Mutating a nanobody against an ASCH domain protein

The target is an ASCH domain-containing protein from the Terrabacteria group: MKKHYYTLRPQPFNRIKEGRKKIGMRLFDDKRQNLKVGDVICFTNTETNEELNVEVLALTRFKDFNELYAAFTPLDLGYLEAETISPQDMEKYYSARQIMKFGVLAIRIKVLNSENV

The binder is a nanobody, numbered sequentially along its chain, and starts as: DVQLVESGGGSVQAGGSLRLSCAASGKYSYHYATGWFRQAPGKEREGVAAGSASVRPGYYADSVKGRFTVSLDNAENTVYLQMNSLKPEDTALYYCAAAQYFYYGSFPTNYFDYWGQGTQVTVSS

Predicted starting complex, target first:
């Protein structure tokens, strides 16, 4: 078991904290190649500096976000009922070139108790 | 550099069940997608079922949906295909395959990089 330290914007952070977003999404870049099932991720909210620990339950690679979005429910990806579901939302954070170079990683997570030592 | 070895094939009467196993070794990882394919004599190899640790449920060909189930044991790097209510038309050489990417709803043979040698399933009427 290994602990990883990631940052996360407030919206996805809060949706994970609330237990509605169950799938984290990242490029399968060099940093993510060290991530393993059973590891812990400590997310730091980029605006509030609040921390949230999650356990990695499963990992799956996809060619791009179109393929990833097809494999999971919108609810698991953290979309609210009123939101338009679009894989292109991820291009705000990852360029098309980066997505083609690395591919993408779906990270199924479980929020850990804040008292976890 | 990924090795896949199938086992569990054999002969069974129609309506019976078999469980195939696919043991993975080498540079296999649990973020790989796995699939089961089959090839009957004189036919092209066809996709039967595919899954990964994250994706629920896996994909199944219409001809086996409701009868076959894919499952994974990450601790043993083993993928299973449970085959129930077998029919004579299920007779084929069954292959395990692995791919670095999961492709939801589609698993042509050229998407899979690693293949086992196959295990024969024979269903008699």
């Amino acid at each position: 078991m290994k602990k990883h330290y990631y940052t996360l914007r407030p919206q996805p952070f809060n949706r994970i904290k609330e237990g509605r977003k169950k799938i984290g999404m990242r490029l399968f870049d060099d940093k993510r190649q060290n991530l393993k099932v059973g590891d812990v991720i400590c997310f730091t909210n980029t605006e509030t500096n609040e921390e949230l620990n999650v356990e990695v339950l499963a990992l799956t690679r996809f060619k791009d976000f179109n393929e990833l979005y097809a494999a999971f429910t919108p609810l698991d990806l953290g979309y609210l009922e009123a939101e338009t579901i679009s894989p292109q939302d991820m291009e705000k954070y990852y360029s098309a070139r980066q997505i083609m170079k690395f591919g993408v990683l779906a990270i199924r997570i479980k929020v850990l108790n804040s008292e976890n030592v | 550099d990924v090795q896949l070895v199938e086992s569990g094939g054999g002969s069974v009467q129609a309506g019976g069940s078999l469980r195939l196993s696919c043991a993975a070794s080498g540079k296999y990882s649990y973020h790989y997608a796995t699939g089961w394919f089959r090839q009957a004599p004189g036919k092209e190899r066809e996709g039967v079922a595919a899954g990964s640790a994250s994706v629920r449920p896996g994909y199944y060909a219409d001809s086996v949906k409701g009868r076959f189930t894919v499952s994974l044991d990450n601790a043993e790097n083993t993928v299973y295909l449970q085959m129930n209510s077998l029919k004579p038309e299920d007779t084929a050489l069954y292959y395990c395959a692995a791919a670095q990417y999961f492709y939801y709803g589609s698993f042509p043979t050229n998407y899979f990089d690693y293949w086992g040698q196959g295990t024969q399933v024979t269903v008699s009427s």

All structures and outcomes here come from computed predictions, and no affinity has been measured.

Does lysine in place of Tyr30, in the binder's CDR1 loop, do anything to binding?

Result: Yes, it is predicted to weaken it. Tyrosine rests against target Lys36 and Val37, whereas the mutant has no reliable pose. Losing the ring and bringing a positive charge near Lys36 may both hurt.

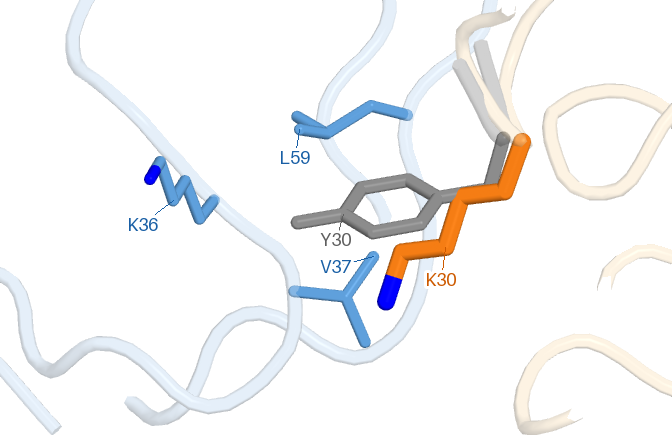
Lysine in place of Tyr30, overlaid on the parent pose near target Lys36 and Val37, with the old side chain gray, the new orange and target residues blue. These views use one predicted model apiece and draw its polar contacts as dashes; the text follows the consensus of the predictions, so the two can differ.

Relative to the parent sequence, the best design so far, would tryptophan in place of Tyr101 and asparagine in place of Tyr103, both in CDR3, be expected to raise or lower binding?

Result: Lower it, most likely. Tyr101 hydrogen-bonds to target Arg61 and lies along Arg61, Phe62 and Lys63, while Tyr103 touches target Lys63 and Glu67. The mutant's placement is uncertain, and either mutation could be responsible.

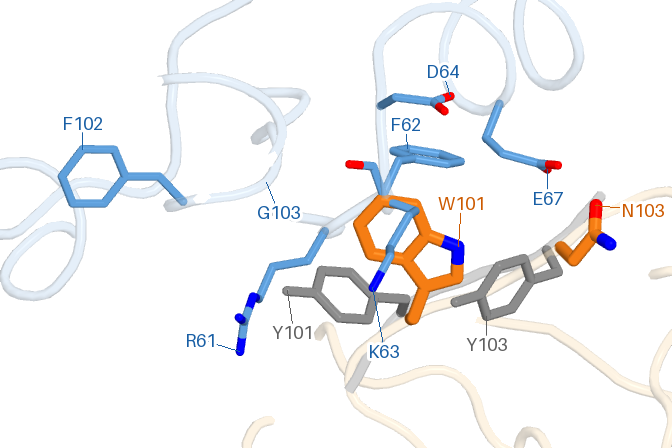
Tryptophan at 101 and asparagine at 103, overlaid on the parent pose near target Arg61, Lys63 and Glu67.

Is arginine in place of the binder's Tyr30 worth it?

Result: Probably not; binding is predicted to fall. No dependable pose emerges. Like lysine, arginine offers a flexible, positive chain where a ring met target Lys36 and Val37.

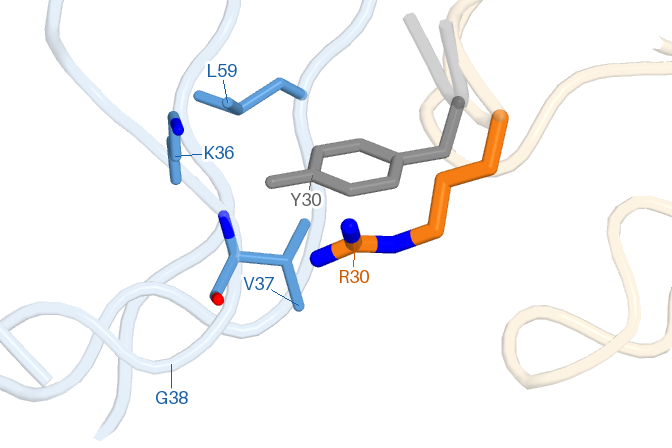
Arginine at 30, overlaid on the parent pose near target Lys36 and Val37.

Does phenylalanine in place of Tyr104, in CDR3, affect binding at all?

Result: Yes, the prediction is that it weakens it. Tyr104 covers target Ala70 and Ala71, and its backbone hydrogen-bonds to target Glu67. Phenylalanine lacks only the hydroxyl, so these contacts do not explain why the mutant cannot be placed reliably.

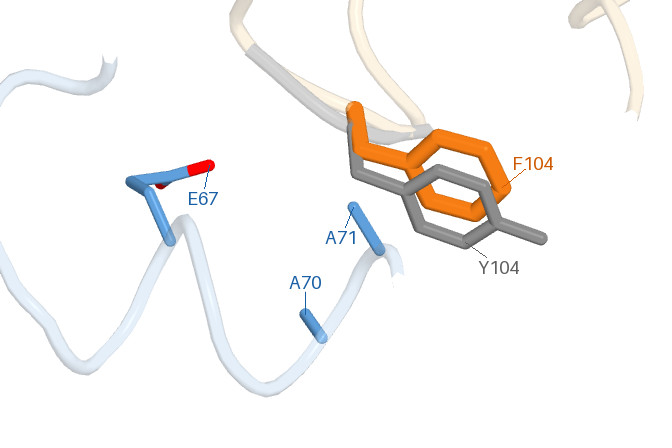
Phenylalanine at 104, overlaid on the parent pose near target Glu67, Ala70 and Ala71.

Would aspartate in place of His31 in CDR1, with glutamate in place of Asn110 in CDR3, be expected to raise or lower binding?

Result: Lower it, most likely. His31 sits against target Leu59 and Arg61, while Asn110 has no lasting contact. An acid might seem a good partner for Arg61, but this pair leaves the pose unresolved.

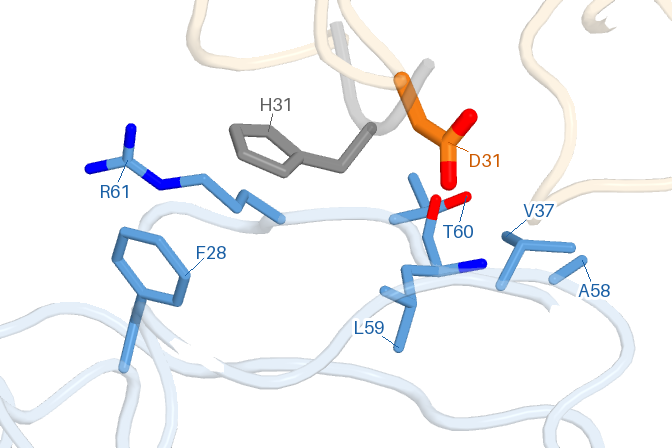
Aspartate at 31, overlaid on the parent pose near target Leu59 and Arg61.

Is threonine in place of Ser54 in CDR2, with serine in place of Tyr101 in CDR3, worth having?

Result: Probably not; a drop in binding is predicted. Ser54 hydrogen-bonds to target Leu59, Thr60 and Arg108 and touches Phe72. The mutant has no trustworthy pose. Threonine's extra methyl may crowd this spot, or the loss of the ring at 101 may be to blame.

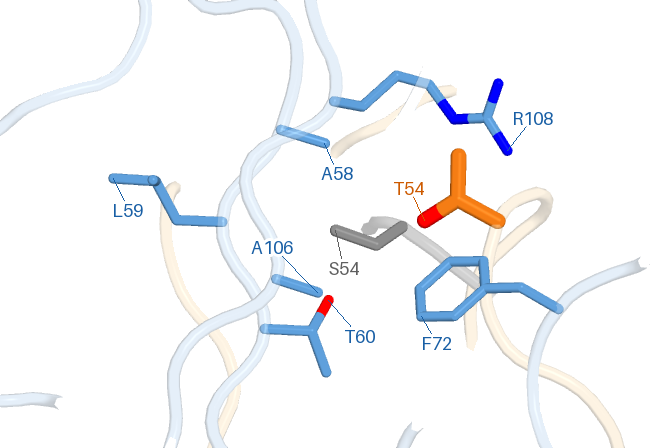
Threonine at 54 near target Leu59, Thr60, Phe72 and Arg108.

Do serine in place of the binder's Tyr30 and arginine in place of its Ser54 change binding?

Result: Yes, they are predicted to weaken it. The pose is again uncertain. Serine offers little surface to target Lys36 and Val37, and arginine brings bulk and like charge toward target Arg108; either could matter.

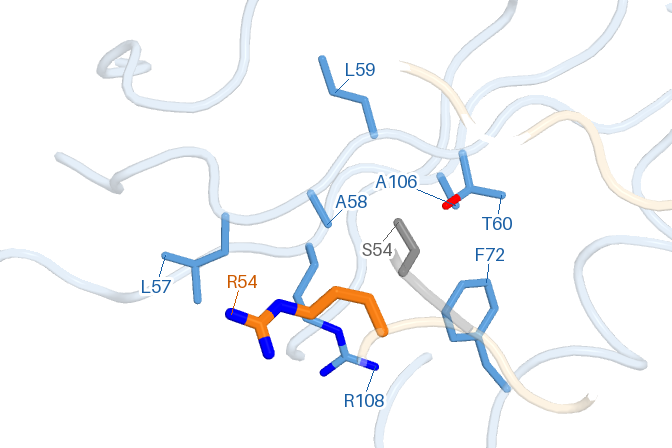
Arginine at 54 near target Thr60, Phe72 and Arg108.

Should histidine in place of Ser52, in CDR2, raise or lower predicted binding?

Result: Lower it, most likely. Serine hydrogen-bonds to target Thr60, and the mutant finds no convincing pose. A ring may be too large to make that close approach.

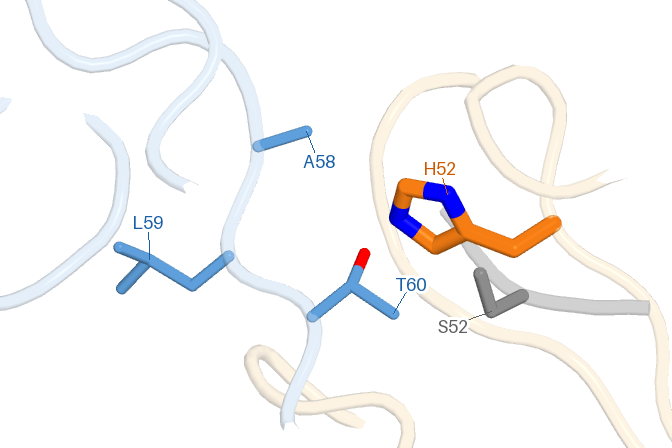
Histidine at 52 near target Ala58, Leu59 and Thr60.

Is serine in place of Pro108, in the binder's CDR3, worth it?

Result: Probably, yes. A gain in binding is predicted, and this step gives the new parent sequence. Neither residue touches the target consistently, so their contacts offer no explanation. Removing proline's backbone constraint may let the loop settle differently.

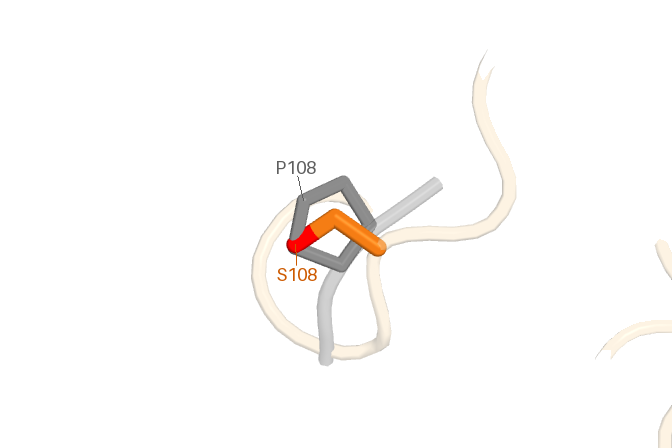
Serine in place of the binder's Pro108, with no target residue close enough to draw.

Do glutamate in place of Val55 in CDR2 and arginine in place of Tyr104 in CDR3 do anything to binding?

Result: Yes, they are predicted to weaken it greatly. Val55 meets target Ala71 and Phe72, and Tyr104 meets Ala70 and Ala71. The mutant cannot be positioned with confidence, plausibly because charges are costly to bury on this nonpolar patch.

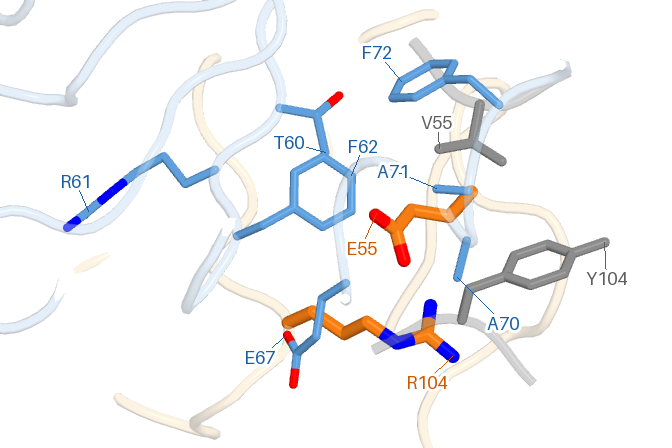
Glutamate at 55 and arginine at 104 near target Ala70, Ala71 and Phe72.

Would isoleucine in place of the binder's Tyr30 and proline in place of its Phe102, in CDR3, be expected to raise or lower binding?

Result: Lower it, most likely. In the parent sequence, Tyr30 now also touches target Leu59 and hydrogen-bonds to the Val37 backbone. The binder's Phe102 contacts target Thr60, Phe62 and Ala71, and pairs backbones with Arg61. Proline lacks both an aromatic ring and a backbone NH, but the mutant's pose is unclear and neither mutation can be singled out.

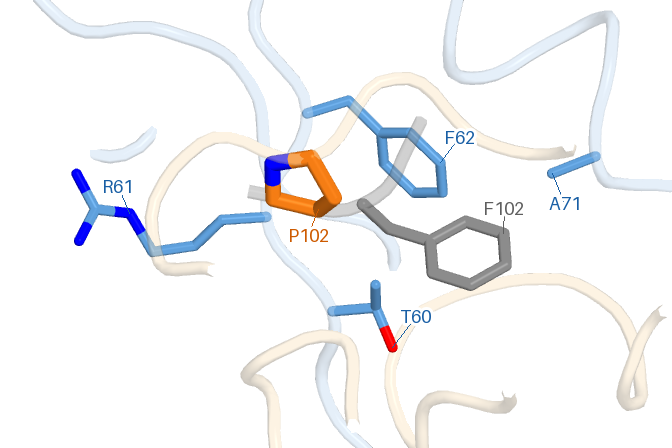
Proline at binder position 102, overlaid on the parent pose near target Thr60, Arg61 and Phe62.

Is lysine in place of the binder's Tyr101, with arginine in place of its Tyr104, worthwhile?

Result: Probably not; binding is predicted to fall sharply. No reliable pose remains. Two rings give way to positive charges, one facing target Arg61 and Lys63 and the other Ala70 and Ala71, and both seem poorly matched.

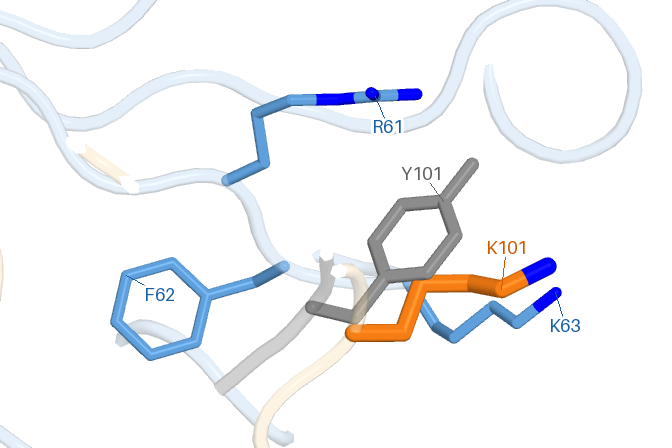
Lysine at 101, overlaid on the parent pose near target Arg61, Phe62 and Lys63.

Do alanine in place of Arg56 in CDR2 and isoleucine in place of Tyr104 in CDR3 alter binding?

Result: Yes, they are predicted to weaken it. Arg56 only grazes target Arg108, and alanine makes no lasting contact. Ile104 still covers target Ala70 and Ala71 and adds a backbone hydrogen bond to Glu67. Binder His31 and Asn74 gain contacts, but Gln100 loses its hydrogen bond to target Arg61 and Tyr103 leaves target Glu67, losses that may outweigh the gains.

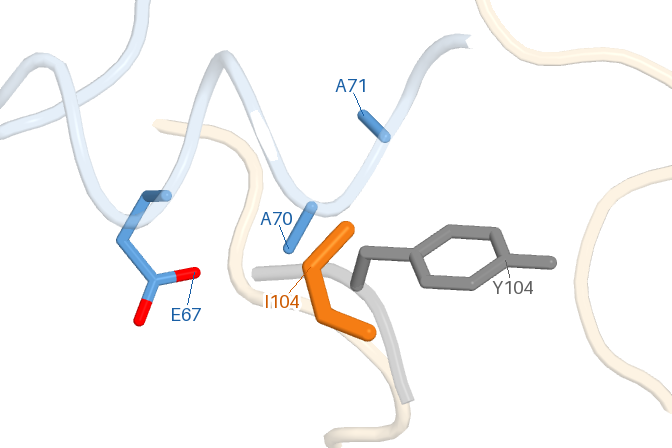
Isoleucine at 104 near target Glu67, Ala70 and Ala71.

Is isoleucine in place of Ala53, in CDR2, expected to raise or lower binding?

Result: Lower it, most likely. Alanine just brushes target Ala58 and Thr60. Isoleucine packs against Ala58, but binder Ser52 loses its packing on Thr60, suggesting that the added bulk nudges the loop.

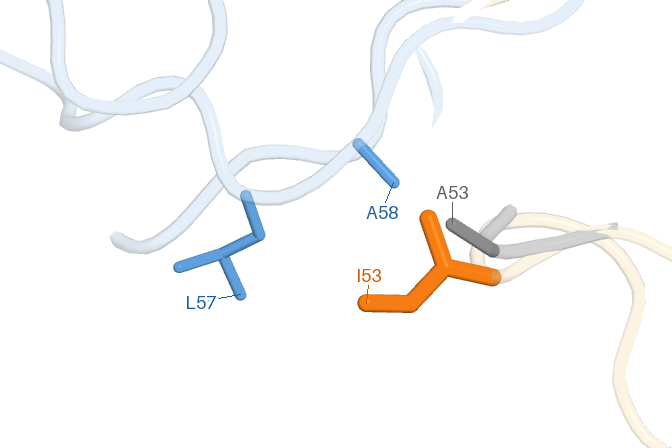
Isoleucine at 53 near target Leu57 and Ala58.

Is alanine in place of Ser54 in CDR2, with glutamine in place of Tyr103 in CDR3, worth it?

Result: Probably, yes. A large gain in binding is predicted, and this step becomes the parent sequence. Ala54 gives up serine's hydroxyl bonds but nestles against target Ala58, Leu59 and Phe72, with backbone hydrogen bonds to Thr60 and Arg108. Binder Ala53 now packs against target Ala58, and Arg56 against target Arg108. Gln103 only skims target Glu67, where tyrosine lay on Lys63 and Glu67. Closer seating of CDR2 is a plausible cause, though neither mutation is tested alone.

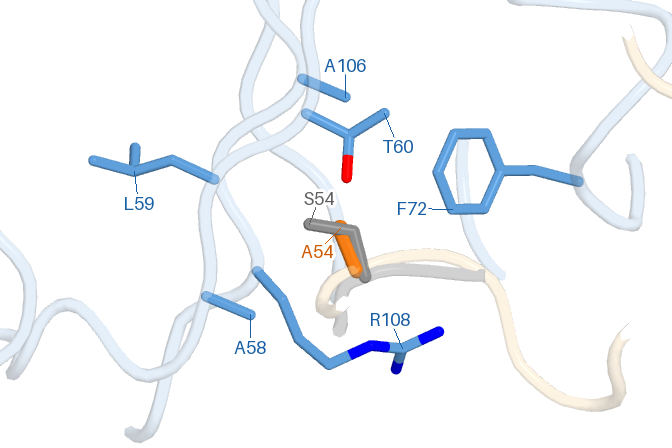
Alanine at 54 near target Ala58, Leu59, Thr60, Phe72 and Arg108.

Do asparagine in place of the binder's Tyr30 and histidine in place of its Tyr104 do anything to binding?

Result: Yes, they are predicted to weaken it. Asn30 keeps target Val37 but loses Lys36. His104 keeps target Ala70 and gains a backbone hydrogen bond to Glu67, but loses Ala71. Binder Arg56 also slips off target Arg108. The smaller side chains seem to cover too little surface.

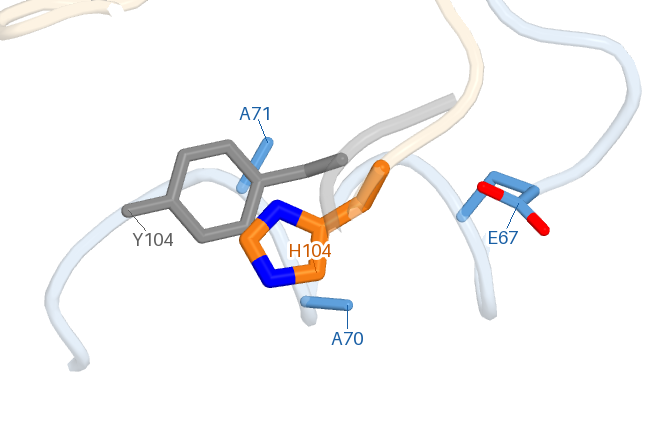
Histidine at 104 near target Glu67, Ala70 and Ala71.

The best design carries serine in place of Pro108, alanine in place of Ser54 and glutamine in place of Tyr103. It is predicted to bind far better than the start, with a confidently modelled interface.

Its sequence is: DVQLVESGGGSVQAGGSLRLSCAASGKYSYHYATGWFRQAPGKEREGVAAGSAAVRPGYYADSVKGRFTVSLDNAENTVYLQMNSLKPEDTALYYCAAAQYFQYGSFSTNYFDYWGQGTQVTVSS

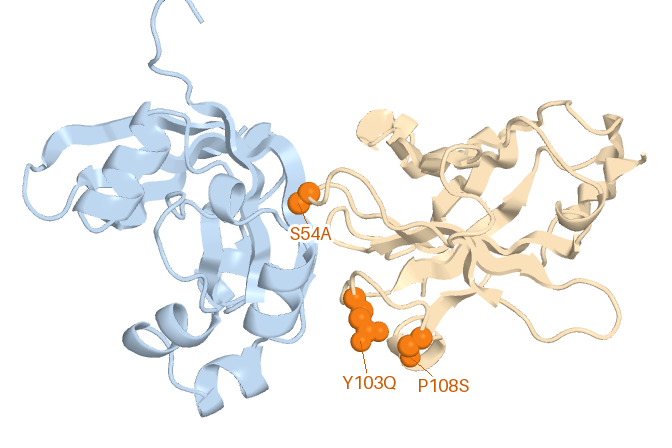
The final complex, with the target pale blue, the binder pale orange and the mutated side chains as orange spheres.

What does this target want from a binder?

The predictions favor small CDR2 side chains against the target strand from Ala58 to Thr60: serine at 52 for its hydrogen bond, and alanines at 53 and 54. They favor keeping the binder's Tyr101 and Phe102 along target Thr60 to Lys63, with Gln100 bonding to Arg61, and Val55 and Tyr104 over the nonpolar patch from target Ala70 to Phe72. In CDR1, they favor Tyr30 against target Lys36 and Val37, and His31 beside Leu59 and Arg61. The binder's tyrosine at 103 appears dispensable, and serine is preferred to proline at 108.

They argue against added bulk at binder positions 52 to 54, positive charge at 30 or 101, and charges over the nonpolar patch, although much of this evidence comes from paired mutations. Even phenylalanine in place of Tyr104 lowers predicted binding.